Tuning a minibinder against a prophage CP4-57 regulatory protein

The target was a prophage CP4-57 regulatory protein from Rhodanobacteraceae, possibly a single domain of it. Its binding site was mostly helical, with greasy side chains lying among charged ones.

Target sequence: MPVAPLTSLADLLERELRAGYGSPLIGGEDLRRVLGYASREAMRQAISRGTIPVPVFDVPNRRGKFALTRDVSSWLAQLRLRAAQPNGSQQAHPESGSGNLQKHEELPMDTS

Starting minibinder, 92 residues: SEEERDLSEEEIERRLREIREALRTRGPKMYGVIGAMLFNEALERDIRSGRRFAERMLELLEGEEDPEARRHLSRVVDRALRRVEAAEAAAA

Predicted complex (target, then binder):
């Protein structure tokens, strides 16, 4: 299935995320929901354990963690393309088989 | 081949459920993001699939009652219709 190449899909997703969030940064509750964490505590634990799927950082004089919209977009694109690839990457068909998609990030598109 | 002509009704419904699931689990701002992604995949399949999917997203939008979700999906539907119209014009 020839979806757009990774860069092209990431650009489309970044445009849409920027249009939706109005910022090159996503933080707080917005970041939790975009990454798919069920609660603020779940995201904090993922950050503490180093399992969060994108780089997060502090912004001076602002509470909480932030991620670049570009990094979130790239991660979503990567997940989608891996899950959608045919035989060469078909292990994507068990999309909830690894058991992490519904808890934090996971998109039914297999990679979002 | 047959897959390149149109998305089946079952495939379209599955993708629309994916868009609605994004609203439920990730919030209204992701509704449009996932919609845009799935539309892009339909258009990459072929122009007619893109057209049909965009029209089904318009139907989804027309039934959406949450104003924030409607705003984000509306933006995506408008862009999708313009893209498919341009692709149709270029192919004519």
């Amino acid at each position: 299935m020839p979806v757009a190449p990774l860069t092209s899909l990431a650009d489309l997703l970044e445009r849409e995320l920027r249009a939706g969030y109005g910022s090159p940064l996503i933080g707080g509750e917005d970041l939790r929901r975009v990454l798919g964490y069920a609660s603020r505590e779940a995201m904090r634990q993922a950050i503490s354990r180093g399992t969060i799927p994108v780089p997060v950082f502090d912004v001076p004089n602002r509470r909480g963690k932030f991620a670049l919209t570009r990094d979130v977009s790239s991660w979503l694109a990567q997940l989608r393309l891996r899950a959608a690839q045919p035989n060469g990457s078909q292990q994507a068909h068990p999309e909830s088989g690894s058991g992490n998609l519904q808890k934090h990030e996971e998109l039914p598109m297999d990679t979002s | 081949s047959e897959e390149e002509r149109d998305l089946s009704e079952e495939e379209i419904e599955r993708r629309l459920r994916e868009i609605r699931e994004a609203l439920r689990t990730r919030g209204p701002k992701m509704y449009g993001v996932i919609g845009a992604m799935l539309f892009n995949e339909a258009l990459e399949r072929d122009i007619r699939s893109g057209r049909r999917f965009a029209e089904r997203m318009l139907e989804l939008l027309e039934g959406e009652e949450d104003p924030e979700a409607r705003r984000h999906l509306s933006r995506v539907v408008d862009r999708a219709l313009r893209r498919v119209e341009a692709a149709e014009a270029a192919a004519a």

The structures here were all computed, and each change in binding was a prediction rather than a measurement.

The binder's second helix initially lay against target Leu12, Leu13, Glu16, Leu17, Gly20, Tyr21, Val34 and Arg80, with the first and fourth helices adding contacts. Each trial introduced mutations into the template, meaning the best design up to that point.

1. p.Lys29Ile/p.Asn40Gln/p.Glu59Arg outperformed the starting design in silico by a wide margin. In the binder's second helix, Ile29 kept lysine's contacts with target Gly20 and Tyr21 but gave up its salt bridge to Asp30. Gln40 touched target Leu12 as asparagine had, and position 59 stayed off the interface. Binder Met30 also gained target Leu76. A greasy residue beside the tyrosine may have helped, though no mutation was isolated. All three entered the template.

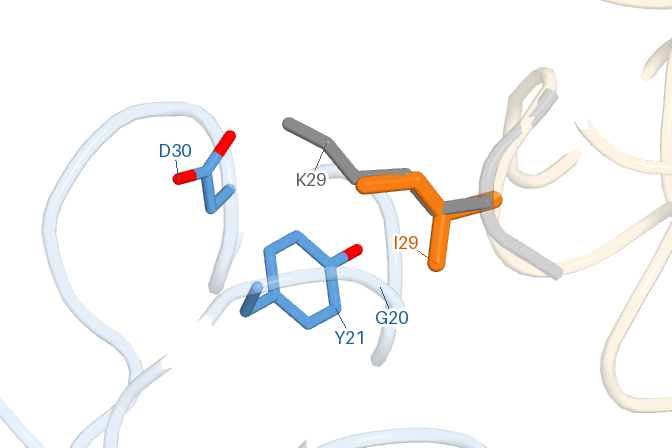
Here p.Lys29Ile is shown by target Gly20, Tyr21 and Asp30, with the old side chain gray, the new one orange and target residues blue. The close-ups each come from a single predicted structure, whose polar contacts are dashed; the text follows the consensus of the predictions, so the two can differ.

2. p.Arg26Ser/p.Val33Ile ranked far worse than the template. Arg26, in the binder's first helix, had hydrogen-bonded to the backbone of target Val34, while binder Val33 had rested against target Glu16 and Leu17. The variant could not be placed reliably. Serine was probably too short for that bond, but the bulkier isoleucine might also have interfered.

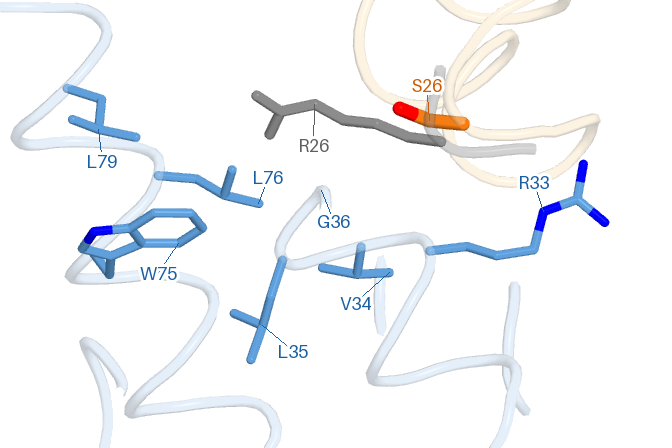
The p.Arg26Ser site is drawn with target Arg33, Val34 and Gly36.

3. p.Arg15His/p.Ile29Lys was predicted to be very harmful. His15, in the binder's first helix, removed a positive charge near target Arg80. Lys29 recovered the salt bridge to target Asp30, while binder Arg79 lost its own to target Glu16. Together with trial 1, this suggested that a nonpolar residue at 29 was worth more than the charge pair.

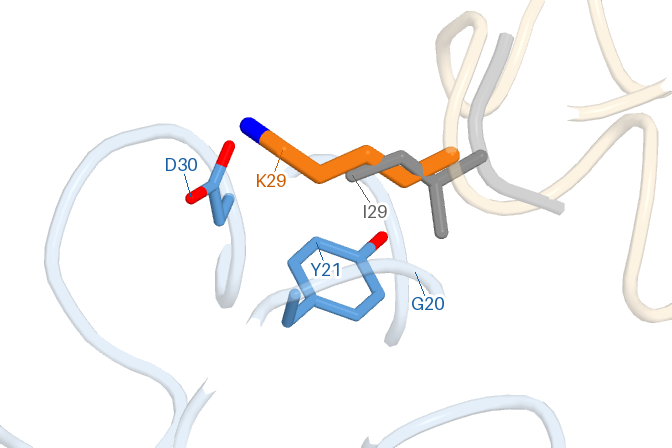
Target Gly20, Tyr21 and Asp30 surround p.Ile29Lys.

4. p.Thr25Asn/p.Arg26Leu underperformed in silico. Binder position 25 only skimmed the target with either residue. Leucine, whose side chain cannot hydrogen-bond, lost the link to target Val34 and merely brushed Arg33, and binder Met30 let go of target Leu76. The missing arginine seemed the likelier cause.

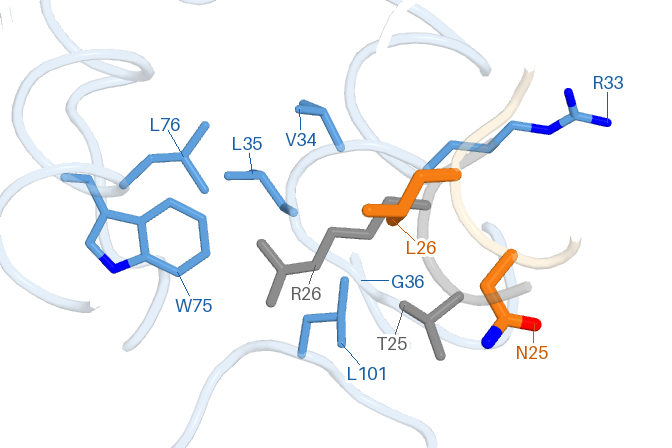
Both p.Thr25Asn and p.Arg26Leu appear near target Arg33, Val34 and Gly36.

5. For p.Arg26Lys/p.Gly27Ala/p.Arg79Tyr, the predicted effect was strongly negative. No dependable binding position emerged. Lysine kept the charge at binder position 26 but lacked arginine's broad hydrogen-bonding tip, alanine replaced a flexible loop glycine, and tyrosine could not reproduce the fourth helix's salt bridge to target Glu16. Any of these could have contributed.

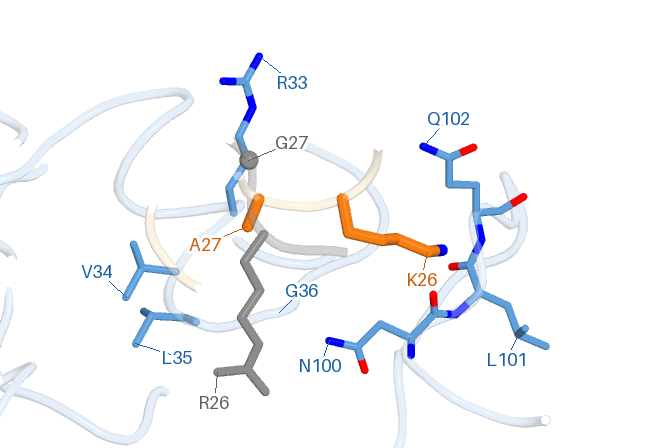
This view shows p.Arg26Lys and p.Gly27Ala with target Arg33, Val34 and Gly36.

6. p.Thr25Glu/p.Ala36Val/p.Gly63Ala fell far below the template in silico. Binder positions 25 and 63 had little or no target contact. In the second helix, Val36 touched target Leu13 as well as alanine's partner Glu16, but the binder shifted and its Val33 lost Glu16. The branched side chain may have crowded a close fit.

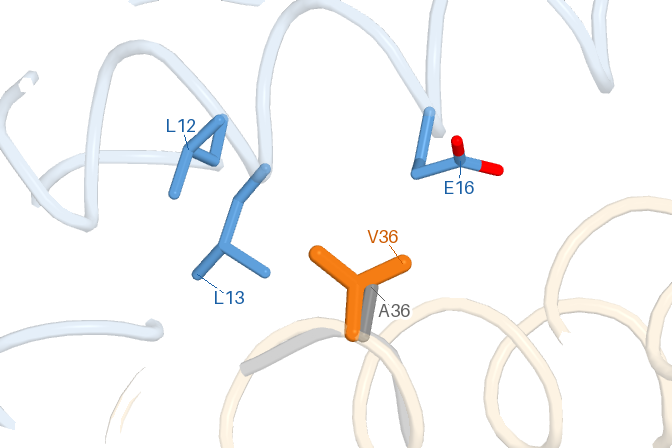
With the old binder laid onto the new pose, p.Ala36Val is seen by target Leu12, Leu13 and Glu16.

7. p.Ala36Ser/p.Gln40Phe ranked worse. Binder Ser36 added a hydrogen bond to target Glu16, and Phe40 took over glutamine's contact with target Leu12. The binder moved again, so the new bond and larger ring apparently did not pay for the altered fit.

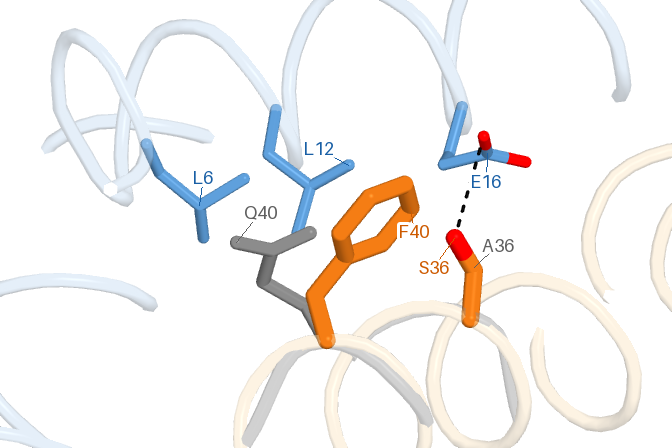
An overlay of the old binder on the new pose shows p.Ala36Ser and p.Gln40Phe by target Leu6, Leu12 and Glu16.

8. p.Ala36Arg was predicted to be harmful. The arginine formed a salt bridge with target Glu16 and reached Leu12, but it also approached the like charge of target Arg15 and displaced the binder. Every larger residue tried at 36 had come with a shift, suggesting that alanine's small size let the helix sit close.

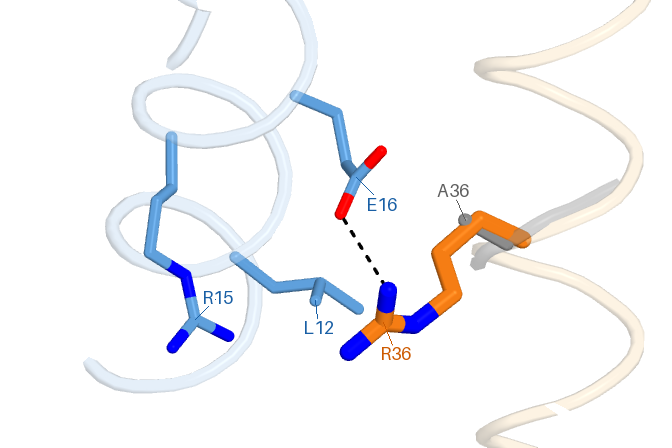
Target Leu12, Arg15 and Glu16 flank p.Ala36Arg.

9. p.Met30Phe/p.Glu41Arg/p.Arg79Phe underperformed badly in silico. Binder Met30 had nestled against target Val34 and Leu76, while Glu41 and Arg79 had paired with target Arg80 and Glu16. The variant had no trustworthy docked structure. Removing both charge pairs and stiffening a flexible hydrophobic contact offered several possible explanations.

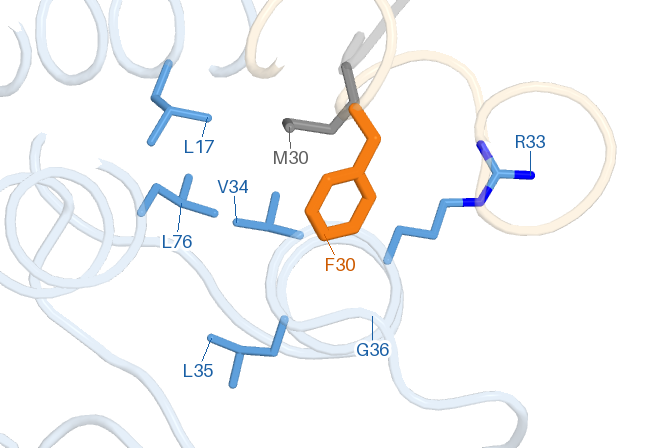
The p.Met30Phe mutation is pictured with target Leu17, Val34 and Leu76.

10. The predicted effect of p.Glu41Tyr was negative. In the binder's second helix, tyrosine lay against target Arg80 where glutamate had formed a salt bridge. The binder shifted, and its Arg75 picked up target Ala19. As a lone mutation, this was direct evidence that an acid suited position 41 better than an aromatic ring.

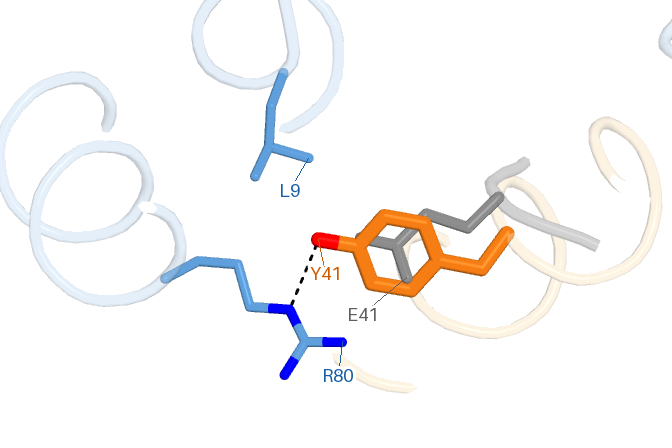
Target Leu9 and Arg80 are drawn beside p.Glu41Tyr.

11. p.Glu41Gln/p.Arg79Phe ranked much worse. Binder Gln41, similar in shape to glutamate but neutral, lost hold of target Arg80. Phe79 exchanged the Glu16 salt bridge for glancing contact with target Leu6 and Arg15. As the binder moved, its Met30 and Met37 lost target Leu76 and Arg80, respectively, so the charge pairs may have held the greasy contacts in register.

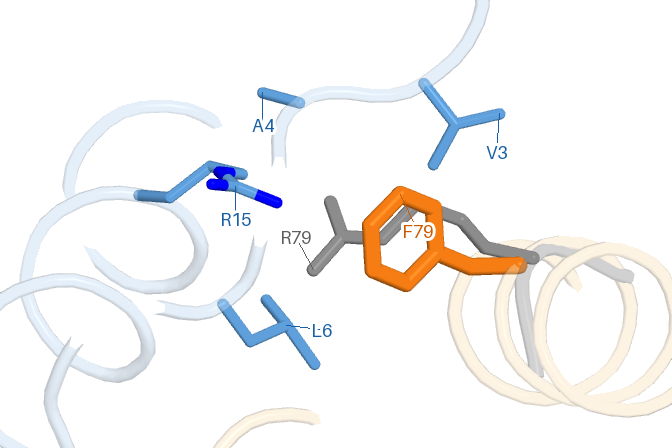
Here p.Arg79Phe is shown near target Leu6 and Arg15, with the old binder superimposed on the new pose.

12. p.Arg26Pro was predicted to be severely harmful. The model could not settle on a bound arrangement. Proline offered no hydrogen bond to the backbone of target Val34 and may also have distorted the end of the binder's first helix. Every replacement of Arg26 had fared poorly, and here no other mutation shared the blame.

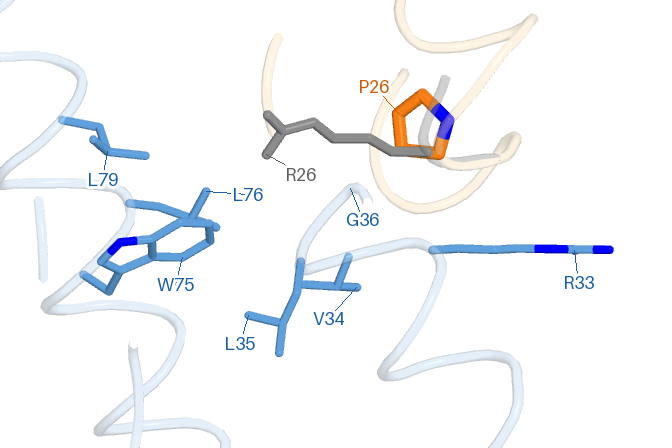
The view of p.Arg26Pro includes target Arg33, Val34 and Gly36.

13. p.Arg5Lys/p.Leu23Ala/p.Ile29Ala trailed the template by a long way in silico. Binder positions 5 and 23 lost only faint contacts. Ala29 still touched target Tyr21 but no longer Gly20, and the binder shifted. Position 29 seemed to need bulk as well as greasiness, although shortening Leu23 could also have weakened the binder's fold.

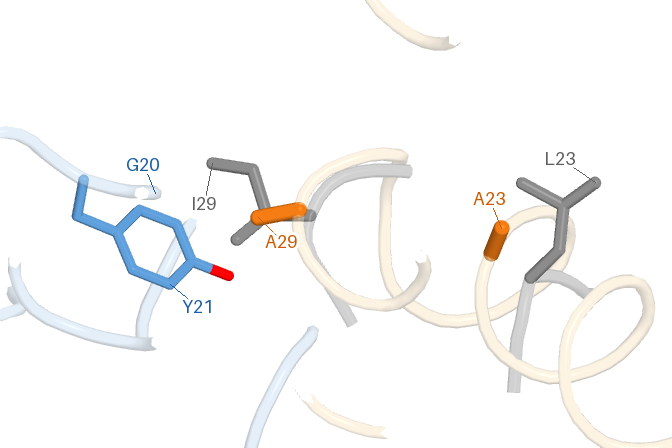
Target Gly20 and Tyr21 are shown with p.Ile29Ala and p.Leu23Ala.

14. p.Glu18Leu was predicted to be helpful. Glu18, in the binder's first helix, had formed a salt bridge with target Arg80, which leucine only grazed. The contacts did not explain the gain, though binder Glu41 may have made a second acid there unnecessary. Leu18 joined the template.

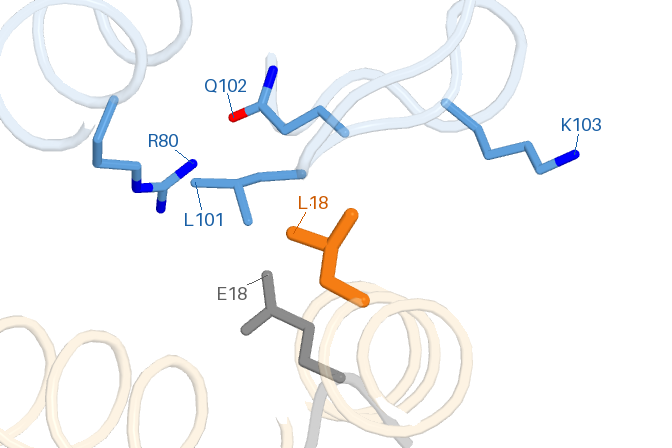
The p.Glu18Leu mutation appears with target Arg80, Leu101, Gln102 and Lys103.

15. p.Leu18Phe/p.Glu21Tyr/p.Ile34Leu ranked below the new template. Both rings, on the binder's first helix, reached Pro108 in the target's tail, and Phe18 also met Met109. Binder position 34 had no stable contact either way. Meanwhile, binder Arg26 lost its hydrogen bond to target Val34, which perhaps outweighed the added contacts.

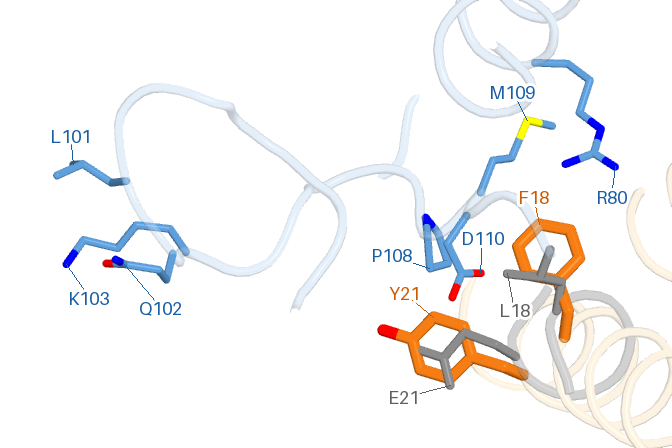
Both p.Leu18Phe and p.Glu21Tyr are drawn with target Arg80, Pro108 and Met109.

16. p.Arg15His/p.Asp46Thr outperformed the template in silico. Binder Arg15 had sat near the like charge of target Arg80, whereas the mostly neutral histidine just brushed it. Position 46, in a binder loop, made no lasting contact. Reduced repulsion was a plausible but unisolated cause, and the result pointed further toward Lys29 as the liability in trial 3. Both mutations were kept.

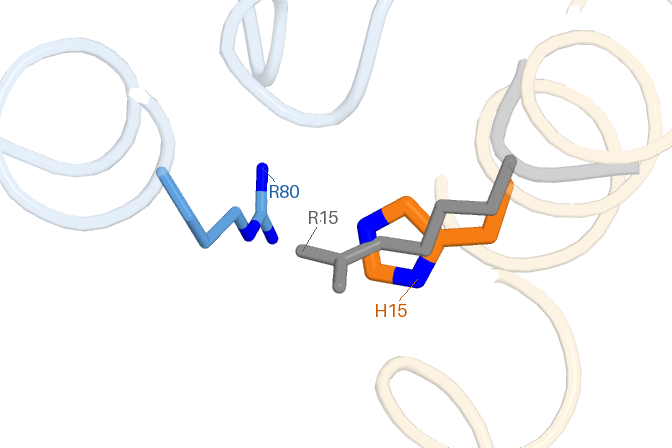
Target Arg80 is shown beside p.Arg15His.

17. p.Leu18Phe/p.Leu38Ala had a large negative predicted effect. Binder Phe18 gained only a faint contact with target Thr111, Ala38 lost leucine's light touch on target Arg80, and the binder shifted. Such marginal contacts explained little, though removing leucine's bulk might have loosened the support for the second helix.

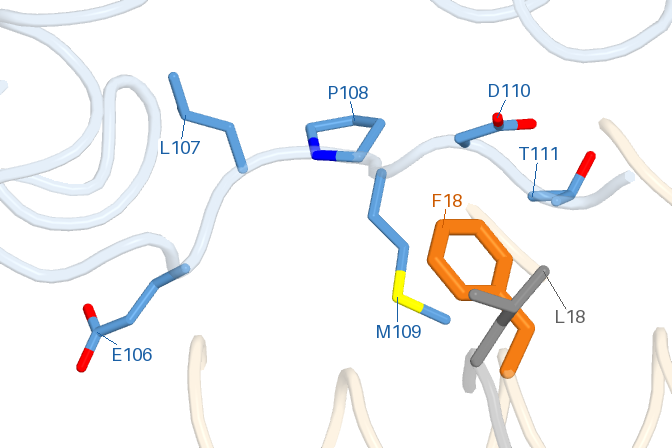
Here p.Leu18Phe is seen with target Pro108, Met109 and Thr111.

The best design overall came from trial 16 and carried p.Arg15His/p.Glu18Leu/p.Lys29Ile/p.Asn40Gln/p.Asp46Thr/p.Glu59Arg. It ranked far better than the start, with a confidently predicted interface.

Final sequence: SEEERDLSEEEIERHLRLIREALRTRGPIMYGVIGAMLFQEALERTIRSGRRFAERMLRLLEGEEDPEARRHLSRVVDRALRRVEAAEAAAA

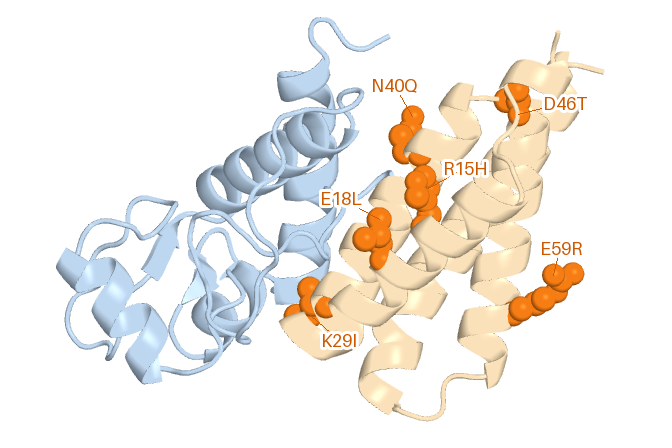
The whole final complex shows the target in pale blue, the binder in pale orange and side chains that differ from the start as orange spheres.

The predictions favored a binder with a largely nonpolar second helix: Ile29 against target Gly20 and Tyr21, Met30 against Val34 and Leu76, Val33 against Glu16 and Leu17, and Met37 against Leu9, Leu13 and Arg80. They preferred a small alanine at binder position 36, with Gln40 beside target Leu12. Around this strip, they favored binder Arg26 bonding to the backbone of target Val34, an acid at 41 for target Arg80, and Arg79 for target Glu16, though Arg79 was never changed alone. Near target Arg80, the best design had neutral residues at binder positions 15 and 18.

The changes to avoid, by these predictions, were replacing Arg26, enlarging position 36, putting lysine or alanine at 29, and removing the charges at 41 and 79. Aromatic rings aimed at the target's tail brought no predicted benefit in the combinations tried.